# Stepwise changes to an antibody Fv against the molybdopterin synthase sulfur carrier subunit

Target, the molybdopterin synthase sulfur carrier subunit: MTVRVLAFARLRELLGFGERRVGIAEPATIDGLWDLLAAASPQLAPLRASTRFARNGELVPSATALRDGDEIALMPPVGGG

Starting Fv: VH: QVQLQESGPGLVKPSETLSLTCTVSGFSGTFIVIHWVRQAPGKGLEWLGVIDTLEIRHYNTPFTSRLTISVDTSKNQFSLKLSSVTAADTAVYYCARLWPVLGDHWGQGTLVTVSS VL: EIVLTQSPDFQSVTPKEKVTITCRASQSVDSNLHWYQQKPDQSPKLLIKHASTLASGIPSRFSGSGSGTDFTLTINSLEAEDAATYYCQQSYNDPYTFGQGTKLEIK

Backbone model:
């Protein structure tokens, strides 16, 4: 299956893109997608805990199953402390 | 329903600073990404830069020395300042969300004329 | 920076005819290429996203094709309301860039 990955903030800088299609084998979750991206860009690994995910514009847990054609946003936490 | 509205003075004198505000509403959640685009009369679209609510910014290269984009998250207001303007900066200025799955949304645009 | 070159710059067209506009990218943008319509005194309006997906509310006479560097916007059976300027835009790399525009006028 193919999903579109949108990346923001530091994730955008480390990945080198703001938007890309990514192929991933079925069945897959957002966790699986993250692992695939981090294998190619190891500097992502420390950012996993602070990253939030949106599927087709809605915030979702990282265990969420992917469907072909999904848009997955990799988002930093919102708000400041 | 997502809405974006540009506002600011329509006339700016040369060498001064052009200052615009984009007020946004109807966004779900608190993470917002806003692009600024301008269009000189009779000319094409020119991307100026982007900012998010975490204040991460990217500017188009010709503007890096003169352009400042900012956000006030308490008011959902995004601001653009362009310093040392000349007649070449006369344009309609747009703020936009360029996120196709959620639907691209553009403000109506505001014309800024640089003239003495 | 990725340069998008549209062709033609201008075309005078007859209603009901098929119109084809091309956009060539200076390097691959995969399918991160979008088409906008802009009518006089209006904001740009998204027509086609990701090369070939019709945006919500856009008539089916509009279609897009291509991937990599060569892209096409097609209007099947042109209507008078389609008189506008059309822009391609890439979201593959920063800075985002637009083509120079293609102006369509009705004969």
């Amino acid at each position: 299956m193919t999903v579109r990955v949108l990346a923001f903030a530091r994730l955008r800088e480390l990945l080198g893109f703001g938007e890309r299609r990514v192929g991933i084998a079925e069945p897959a979750t957002i966790d699986g997608l993250w692992d695939l991206l981090a294998a190619a860009s190891p500097q992502l690994a420390p950012l996993r805990a602070s990253t939030r995910f949106a599927r087709n514009g809605e915030l979702v847990p990282s265990a969420t199953a992917l469907r072909d054609g999904d848009e997955i946003a990799l988002m930093p936490p919102v708000g400041g402390g | 329903q997502v809405q974006l509205q540009e506002s600011g003075p329509g006339l700016v004198k040369p060498s001064e600073t052009l200052s615009l505000t984009c007020t946004v509403s109807g966004f779900s959640g608190t993470f917002i990404v806003i692009h600024w685009v301008r269009q000189a009369p009779g000319k094409g679209l020119e991307w100026l830069g982007v900012i998010d609510t975490l204040e991460i910014r990217h500017y188009n290269t010709p503007f890096t020395s003169r352009l400042t984009i900012s956000v006030d998250t308490s008011k959902n207001q995004f601001s653009l300042k362009l310093s040392s303007v000349t007649a070449a900066d006369t344009a309609v200025y747009y703020c936009a969300r360029l996120w196709p799955v959620l639907g691209d949304h553009w403000g109506q645009g505001t014309l800024v004329t640089v003239s003495s | 920076e990725i340069v998008l070159t549209q062709s033609p710059d201008f075309q005078s067209v007859t209603p009901k005819e098929k119109v084809t506009i091309t956009c060539r990218a200076s390097q691959s943008v995969d399918s991160n290429l979008h088409w906008y319509q802009q009518k006089p005194d209006q904001s740009p309006k998204l027509l086609i996203k990701h090369a070939s997906t019709l945006a919500s509310g856009i008539p089916s006479r509009f279609s897009g094709s291509g991937s990599g560097t060569d892209f096409t916007l097609t209007i099947n059976s042109l209507e008078a309301e389609d008189a506008a300027t059309y822009y391609c835009q890439q979201s593959y790399n920063d800075p985002y860039t637009f083509g120079q525009g293609t102006k369509l006028e009705i004969k």

The site combined a charged patch on the target (strand residues R4, E19, R20 and R21, with helical R12) and a largely nonpolar surface around F8, A73 and P76. At the start, VL met the charged patch, while VH covered the nonpolar surface and reached target N56, G57 and E71.

Binder residues are marked VH or VL, and numbering runs sequentially along each chain. All structures and outcomes came from computer prediction, so real binding may differ. Each step was made on the template, the best design up to that point, and compared with it.

## Step 1: VH G29->H, VH P100->F, VL S31->D

Predicted affinity was higher, and this design became the template. VL S31 had hydrogen-bonded to target R4, whereas the aspartate formed salt bridges with both R4 and R21, a natural match for a carboxylate. Neither changed VH position touched the target steadily, before or after. Elsewhere, VH W99 gained contact with target M75, and VL N32 lost a bond to the target E19 backbone. The salt bridges were a plausible cause, but this step did not separate the changes.

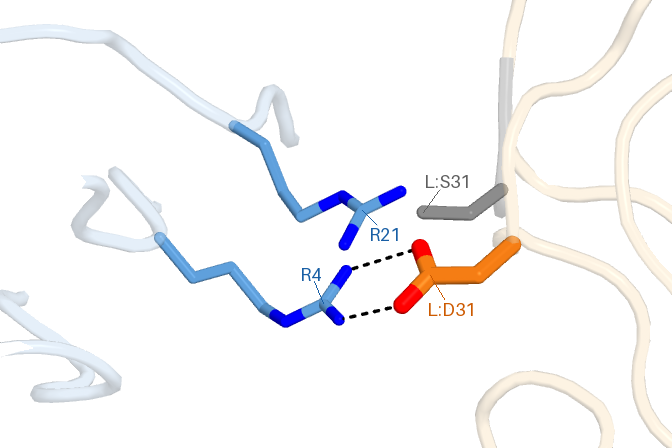
VL S31->D beside target R4 and R21, with the old side chain gray, the new one orange and target residues blue. Each close-up shows one of several predicted models, with close polar atoms joined by dashes; the text follows the consensus of the predictions, so the two can differ.

## Step 2: VH T30->S, VH I56->T, VL Y92->F

These changes strengthened predicted binding and were all kept. VL Y92 had engaged target R20. The phenylalanine, lacking the hydroxyl, lay against both F17 and R20, and its backbone paired with that of target G18 and E19. VH residue 30 gave up a bond to the target G79 backbone and now grazed G57 and E58, while VH residue 56 stayed on target A9.

The Fv also shifted: VH F31 and VH L54 left target P76, the former gaining A54 and the latter R52 and M75. No single change could be credited.

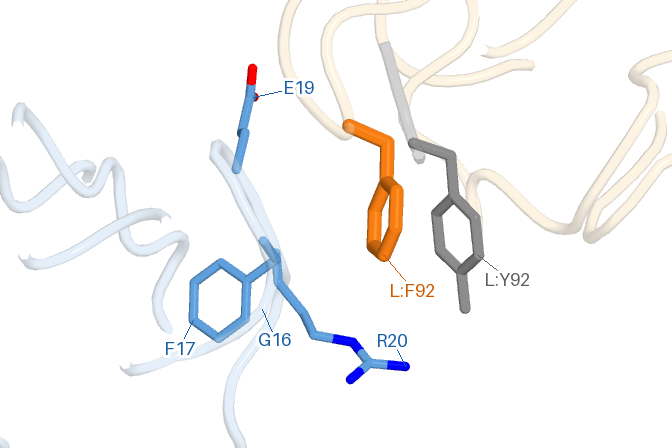
VL Y92->F with target G16, F17, E19 and R20.

## Step 3: VL D30->N, VL D94->G, VL Y96->V

Predicted binding was far weaker, and the template stood. The variant could not be placed reliably on the target. In the template, VL D30 had formed a salt bridge with target R20 and VL D94 with R12, while VL Y96 only brushed R12 and E19. Removing acids that faced arginines was a likely cost, though the smaller side chain at VL 96 may also have mattered.

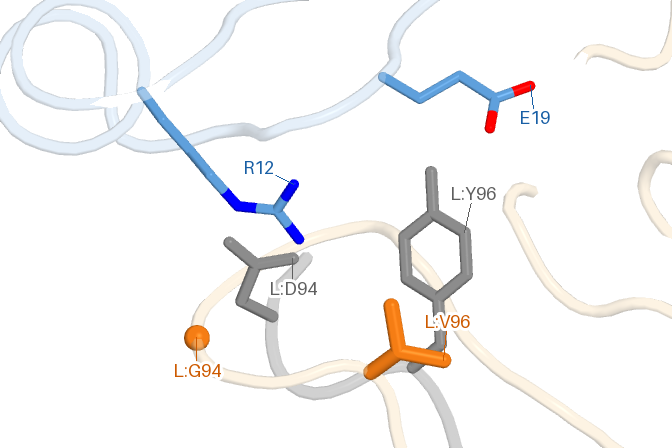
VL D94->G and VL Y96->V with target R12 and E19.

## Step 4: VH D52->W

Predicted affinity was essentially unchanged, so the change was dropped. The aspartate had hardly reached target M75, whereas the large indole rested on F8, M75 and P76. VH W99 also gained target N56, but VH V33 lost target F8 and VH T56 lost A9. The new packing appeared to replace existing contacts without a net benefit.

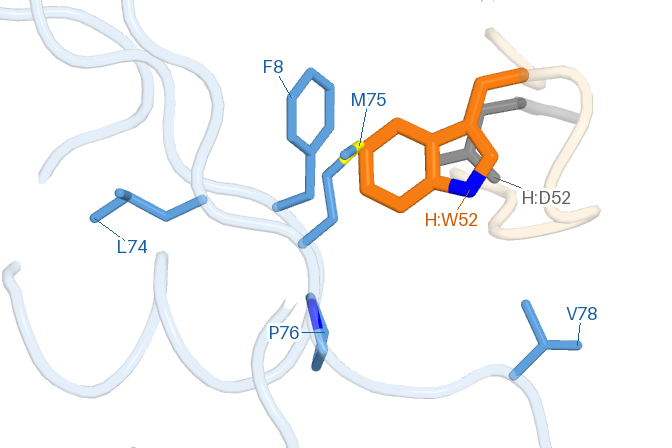
VH D52->W with target F8, M75, P76 and V78.

## Step 5: VH V33->I, VH T56->E, VL D30->T

This set gave much lower predicted affinity and was discarded. With no dependable model of the complex, only the old contacts offered clues. VH V33 had sat against target F8, where a larger side chain might crowd. VH T56 had touched target A9, a nonpolar partner for an incoming charge. Threonine at VL 30 could not keep the salt bridge to target R20. Any of these could have contributed.

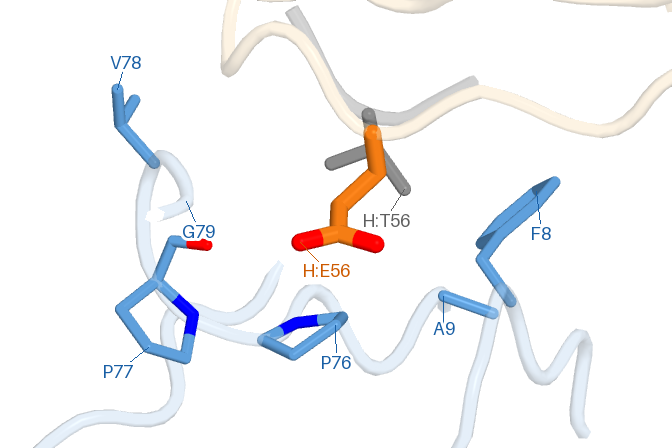
VH T56->E with target F8, A9 and P76 through G79.

## Step 6: VH T56->I, VH V101->A, VL F92->Y

Predicted binding weakened, leaving the template in place. VH I56 contacted target P76 and V78 in place of A9, and the shorter VH A101 kept target E71 but lost N56. VL Y92 hydrogen-bonded to target R20 and retained the backbone bond with G18, but lost the one with E19 and the packing against F17. VL D30 switched from target R20 to R21. Lost packing on either chain might have explained the decline.

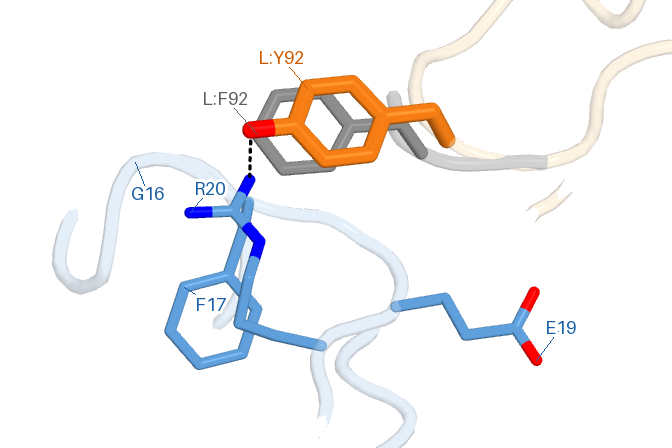
VL F92->Y with target G16, F17, E19 and R20.

## Step 7: VL D94->E

The change raised predicted affinity and entered the template. Both acids lay against target R12 and formed a salt bridge with it, so the visible differences were elsewhere. VL N93 gained a hydrogen bond to target R12, VH S30 bonded to the target L59 backbone, and VH L54 reached L59, although VH T56 left A9. The extra methylene may have preserved the ion pair while letting the Fv settle more favorably.

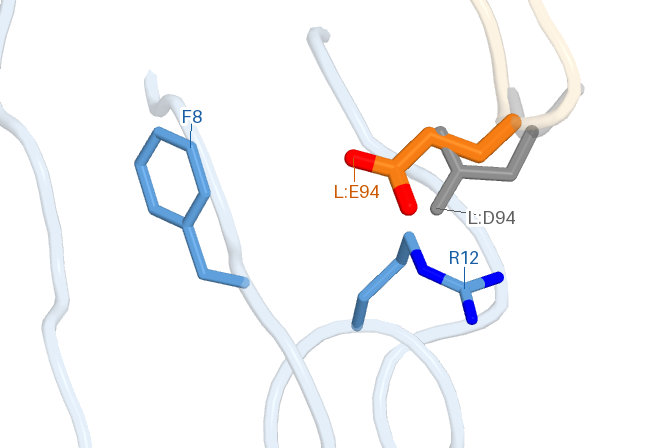
VL D94->E with target F8 and R12.

## Step 8: VL F92->Y

Made alone, this change left predicted binding far weaker and was not kept. The tyrosine bonded to target R20 but lost F17 and the backbone pairing with G18 and E19. Across the interface, VH S30 lost bonds to target E58 and L59, and VH F31 its backbone bond to G57. One added hydroxyl thus seemed enough to disturb how both chains sat.

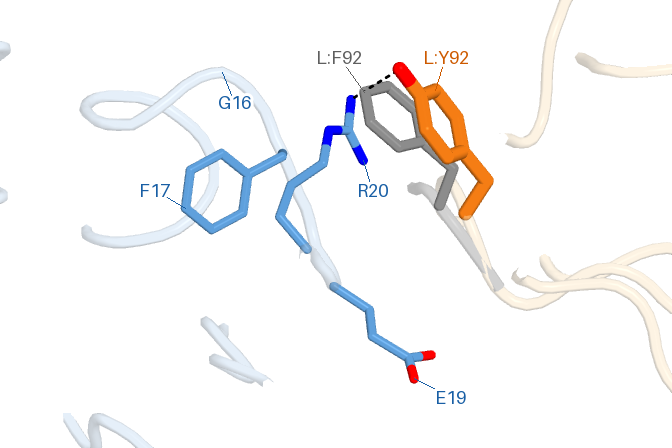
VL F92->Y near target G16, F17, E19 and R20.

## Step 9: VH H29->G

Predicted affinity fell sharply, so the histidine stayed. Although it had made no steady contact when introduced, VH H29 by now lay against target G57 and E58 and hydrogen-bonded to E58. Glycine did neither, and neighboring VH S30 and VH F31 lost bonds to the same target loop. New VH contacts with target P76, A9 and A54 did not compensate. The histidine probably helped anchor CDR-H1, which a flexible glycine could loosen.

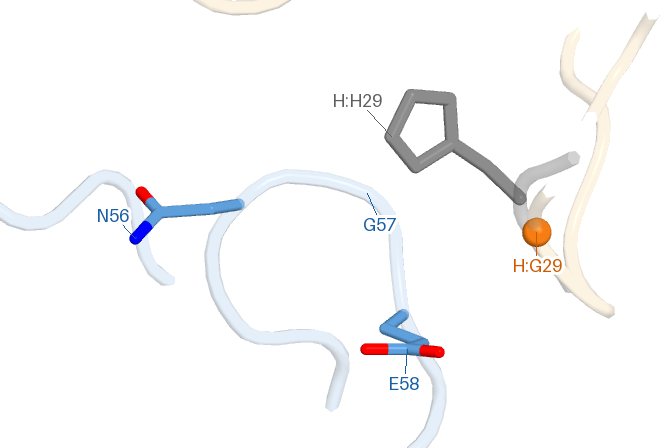
VH H29->G with target N56, G57 and E58.

## Step 10: VH L102->Y

The result was much weaker predicted binding, and the template was retained. The leucine had only skimmed target N56. The tyrosine rested on target G57, while VL N93 lost a bond to the target G16 backbone. These small differences did not explain so large a drop.

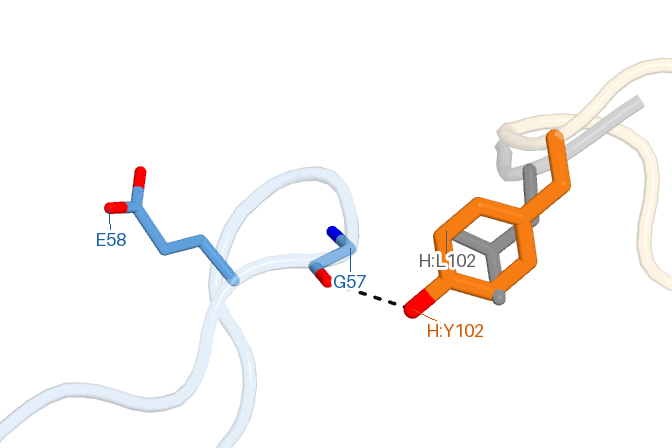
VH L102->Y with target G57 and E58, the old binder overlaid on the new pose.

## Step 11: VH D52->R, VL S91->R, VL F92->L

With these changes predicted affinity was far lower, and none was adopted. No trustworthy pose emerged. Previously, VH D52 had grazed target M75, VL S91 had hydrogen-bonded to target E19, and VL F92 had covered target F17 and R20. Bulky cations may have fitted poorly against an arginine-rich site, and leucine lacked the flat aromatic face of phenylalanine.

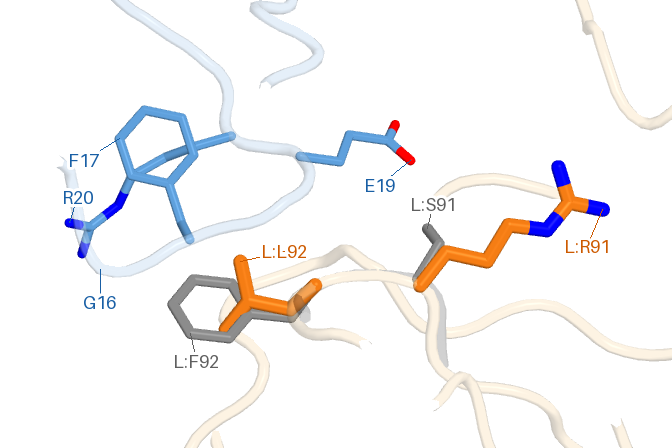
VL F92->L and VL S91->R with target G16, F17, E19 and R20, the variant overlaid on the template's pose.

## Step 12: VL D31->S

Predicted binding became much weaker, and the aspartate was retained. The variant had no reliable placement, and a neutral serine could not replace the salt bridges to target R4 and R21. This reversal isolated one change from step 1 and supported the inference that negative charge mattered here.

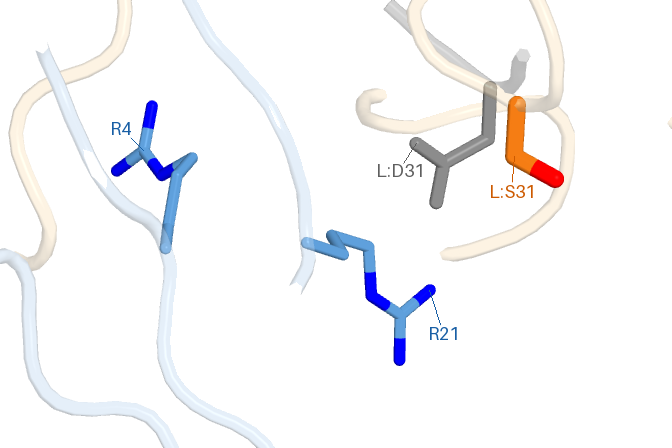
VL D31->S with target R4 and R21.

## Step 13: VH V101->I, VL S91->K, VL E94->D

The combination was set aside because its predicted affinity was much lower. Locally, little looked amiss: VH I101 still touched target N56 and E71, VL K91 formed a salt bridge with target E19, and VL D94 held target R12. However, the backbone bond from VH 101 to E71 disappeared, as did bonds from VH S30 and VH F31 to target G57 through L59. Altered side-chain lengths may have unseated VH despite the new ion pair.

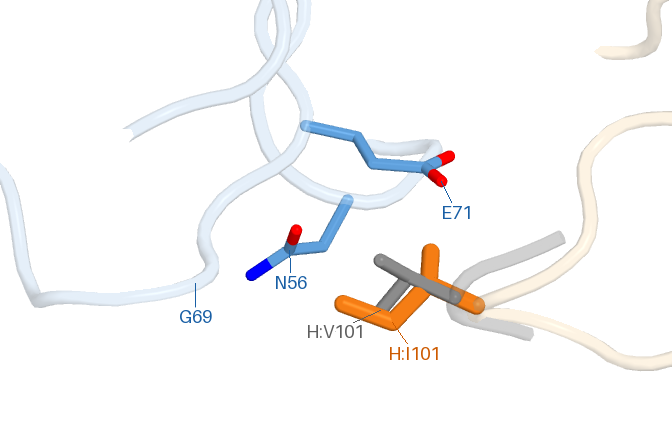
VH V101->I with target N56, G69 and E71.

## Step 14: VH H29->G, VH V101->R, VL F92->Y

Predicted binding was far weaker than that of the template, which remained. VH R101 made a salt bridge with target E71 and a hydrogen bond to N56, but VH G29 lost target G57 and E58, and VL Y92 lost target F17 and the backbone pairing. The Fv shifted, returning VH F31 and VH L54 to target P76. Since the glycine and tyrosine had each been costly alone, the arginine's own effect was unresolved.

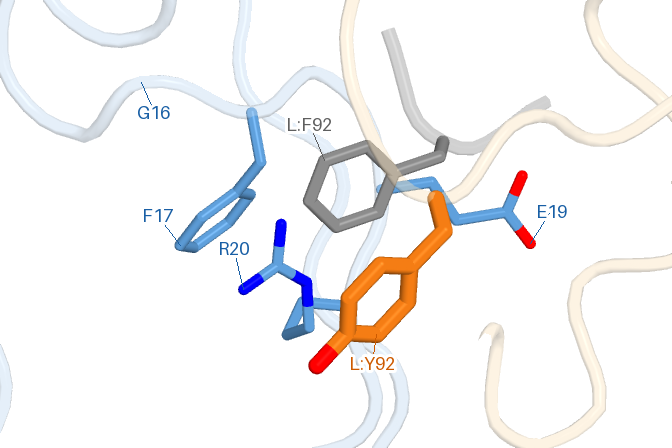
VL F92->Y alongside target G16, F17, E19 and R20.

## Step 15: VH F31->N, VH V33->F, VL F92->K

Predicted affinity dropped steeply, and the changes were rejected. The complex could not be modelled with confidence. VH F31 had nestled among target A54, G57, L59, A73 and M75, a nonpolar surface ill suited to asparagine. Phenylalanine at VH 33 may have crowded target F8, and lysine at VL 92 replaced a ring with a positive charge near target R20. Their separate costs were unknown.

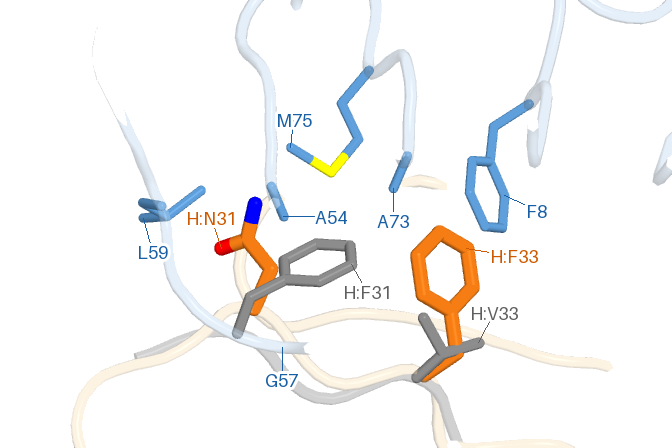
VH F31->N and VH V33->F with target F8, A54, G57, L59, A73 and M75, the variant overlaid on the template's pose.

## The final design

The best design was the template from step 7: VH: QVQLQESGPGLVKPSETLSLTCTVSGFSHSFIVIHWVRQAPGKGLEWLGVIDTLETRHYNTPFTSRLTISVDTSKNQFSLKLSSVTAADTAVYYCARLWFVLGDHWGQGTLVTVSS VL: EIVLTQSPDFQSVTPKEKVTITCRASQSVDDNLHWYQQKPDQSPKLLIKHASTLASGIPSRFSGSGSGTDFTLTINSLEAEDAATYYCQQSFNEPYTFGQGTKLEIK

It carried VH G29->H, T30->S, I56->T and P100->F, together with VL S31->D, Y92->F and D94->E. Its predicted binding was far stronger than at the start, with moderate confidence in the modelled interface.

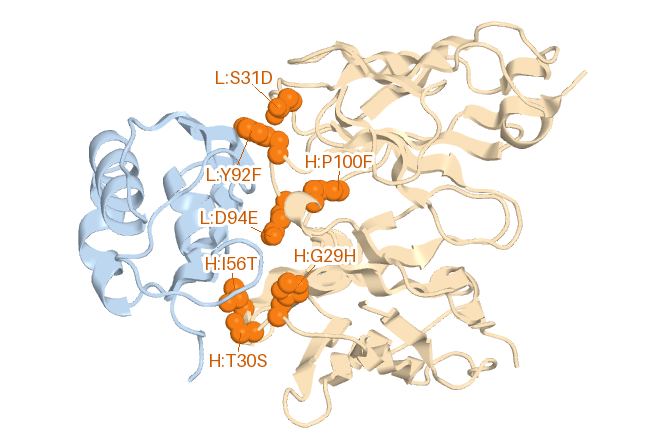
The final complex, with the target pale blue, the binder pale orange and side chains that differ from the start as orange spheres.

## What this target wants from a binder

The predictions favored acids facing the target's arginines: aspartate at VL 31 for R4 and R21, and glutamate over aspartate at VL 94 for R12. VL D30 paired with target R20, though it was never changed alone. At VL 92 they favored phenylalanine, with its ring on target F17 and R20 and its backbone paired with G18 and E19.

On VH, they favored histidine at 29, which joined VH S30 and VH F31 in holding the target's G57 to L59 loop. Nonpolar VH F31, VH V33 and VH L54 covered the surface around target F8, L59 and M75, although their individual contributions were not isolated.

The clearest things to avoid were tyrosine at VL 92 or VH 102, glycine at VH 29 and serine at VL 31. Large cations at VL 91 were also suspect, but appeared only in combinations. Extra packing or a new salt bridge did not ensure higher predicted affinity, which was best when the VL contacts and the CDR-H1 hydrogen bonds held at the same time.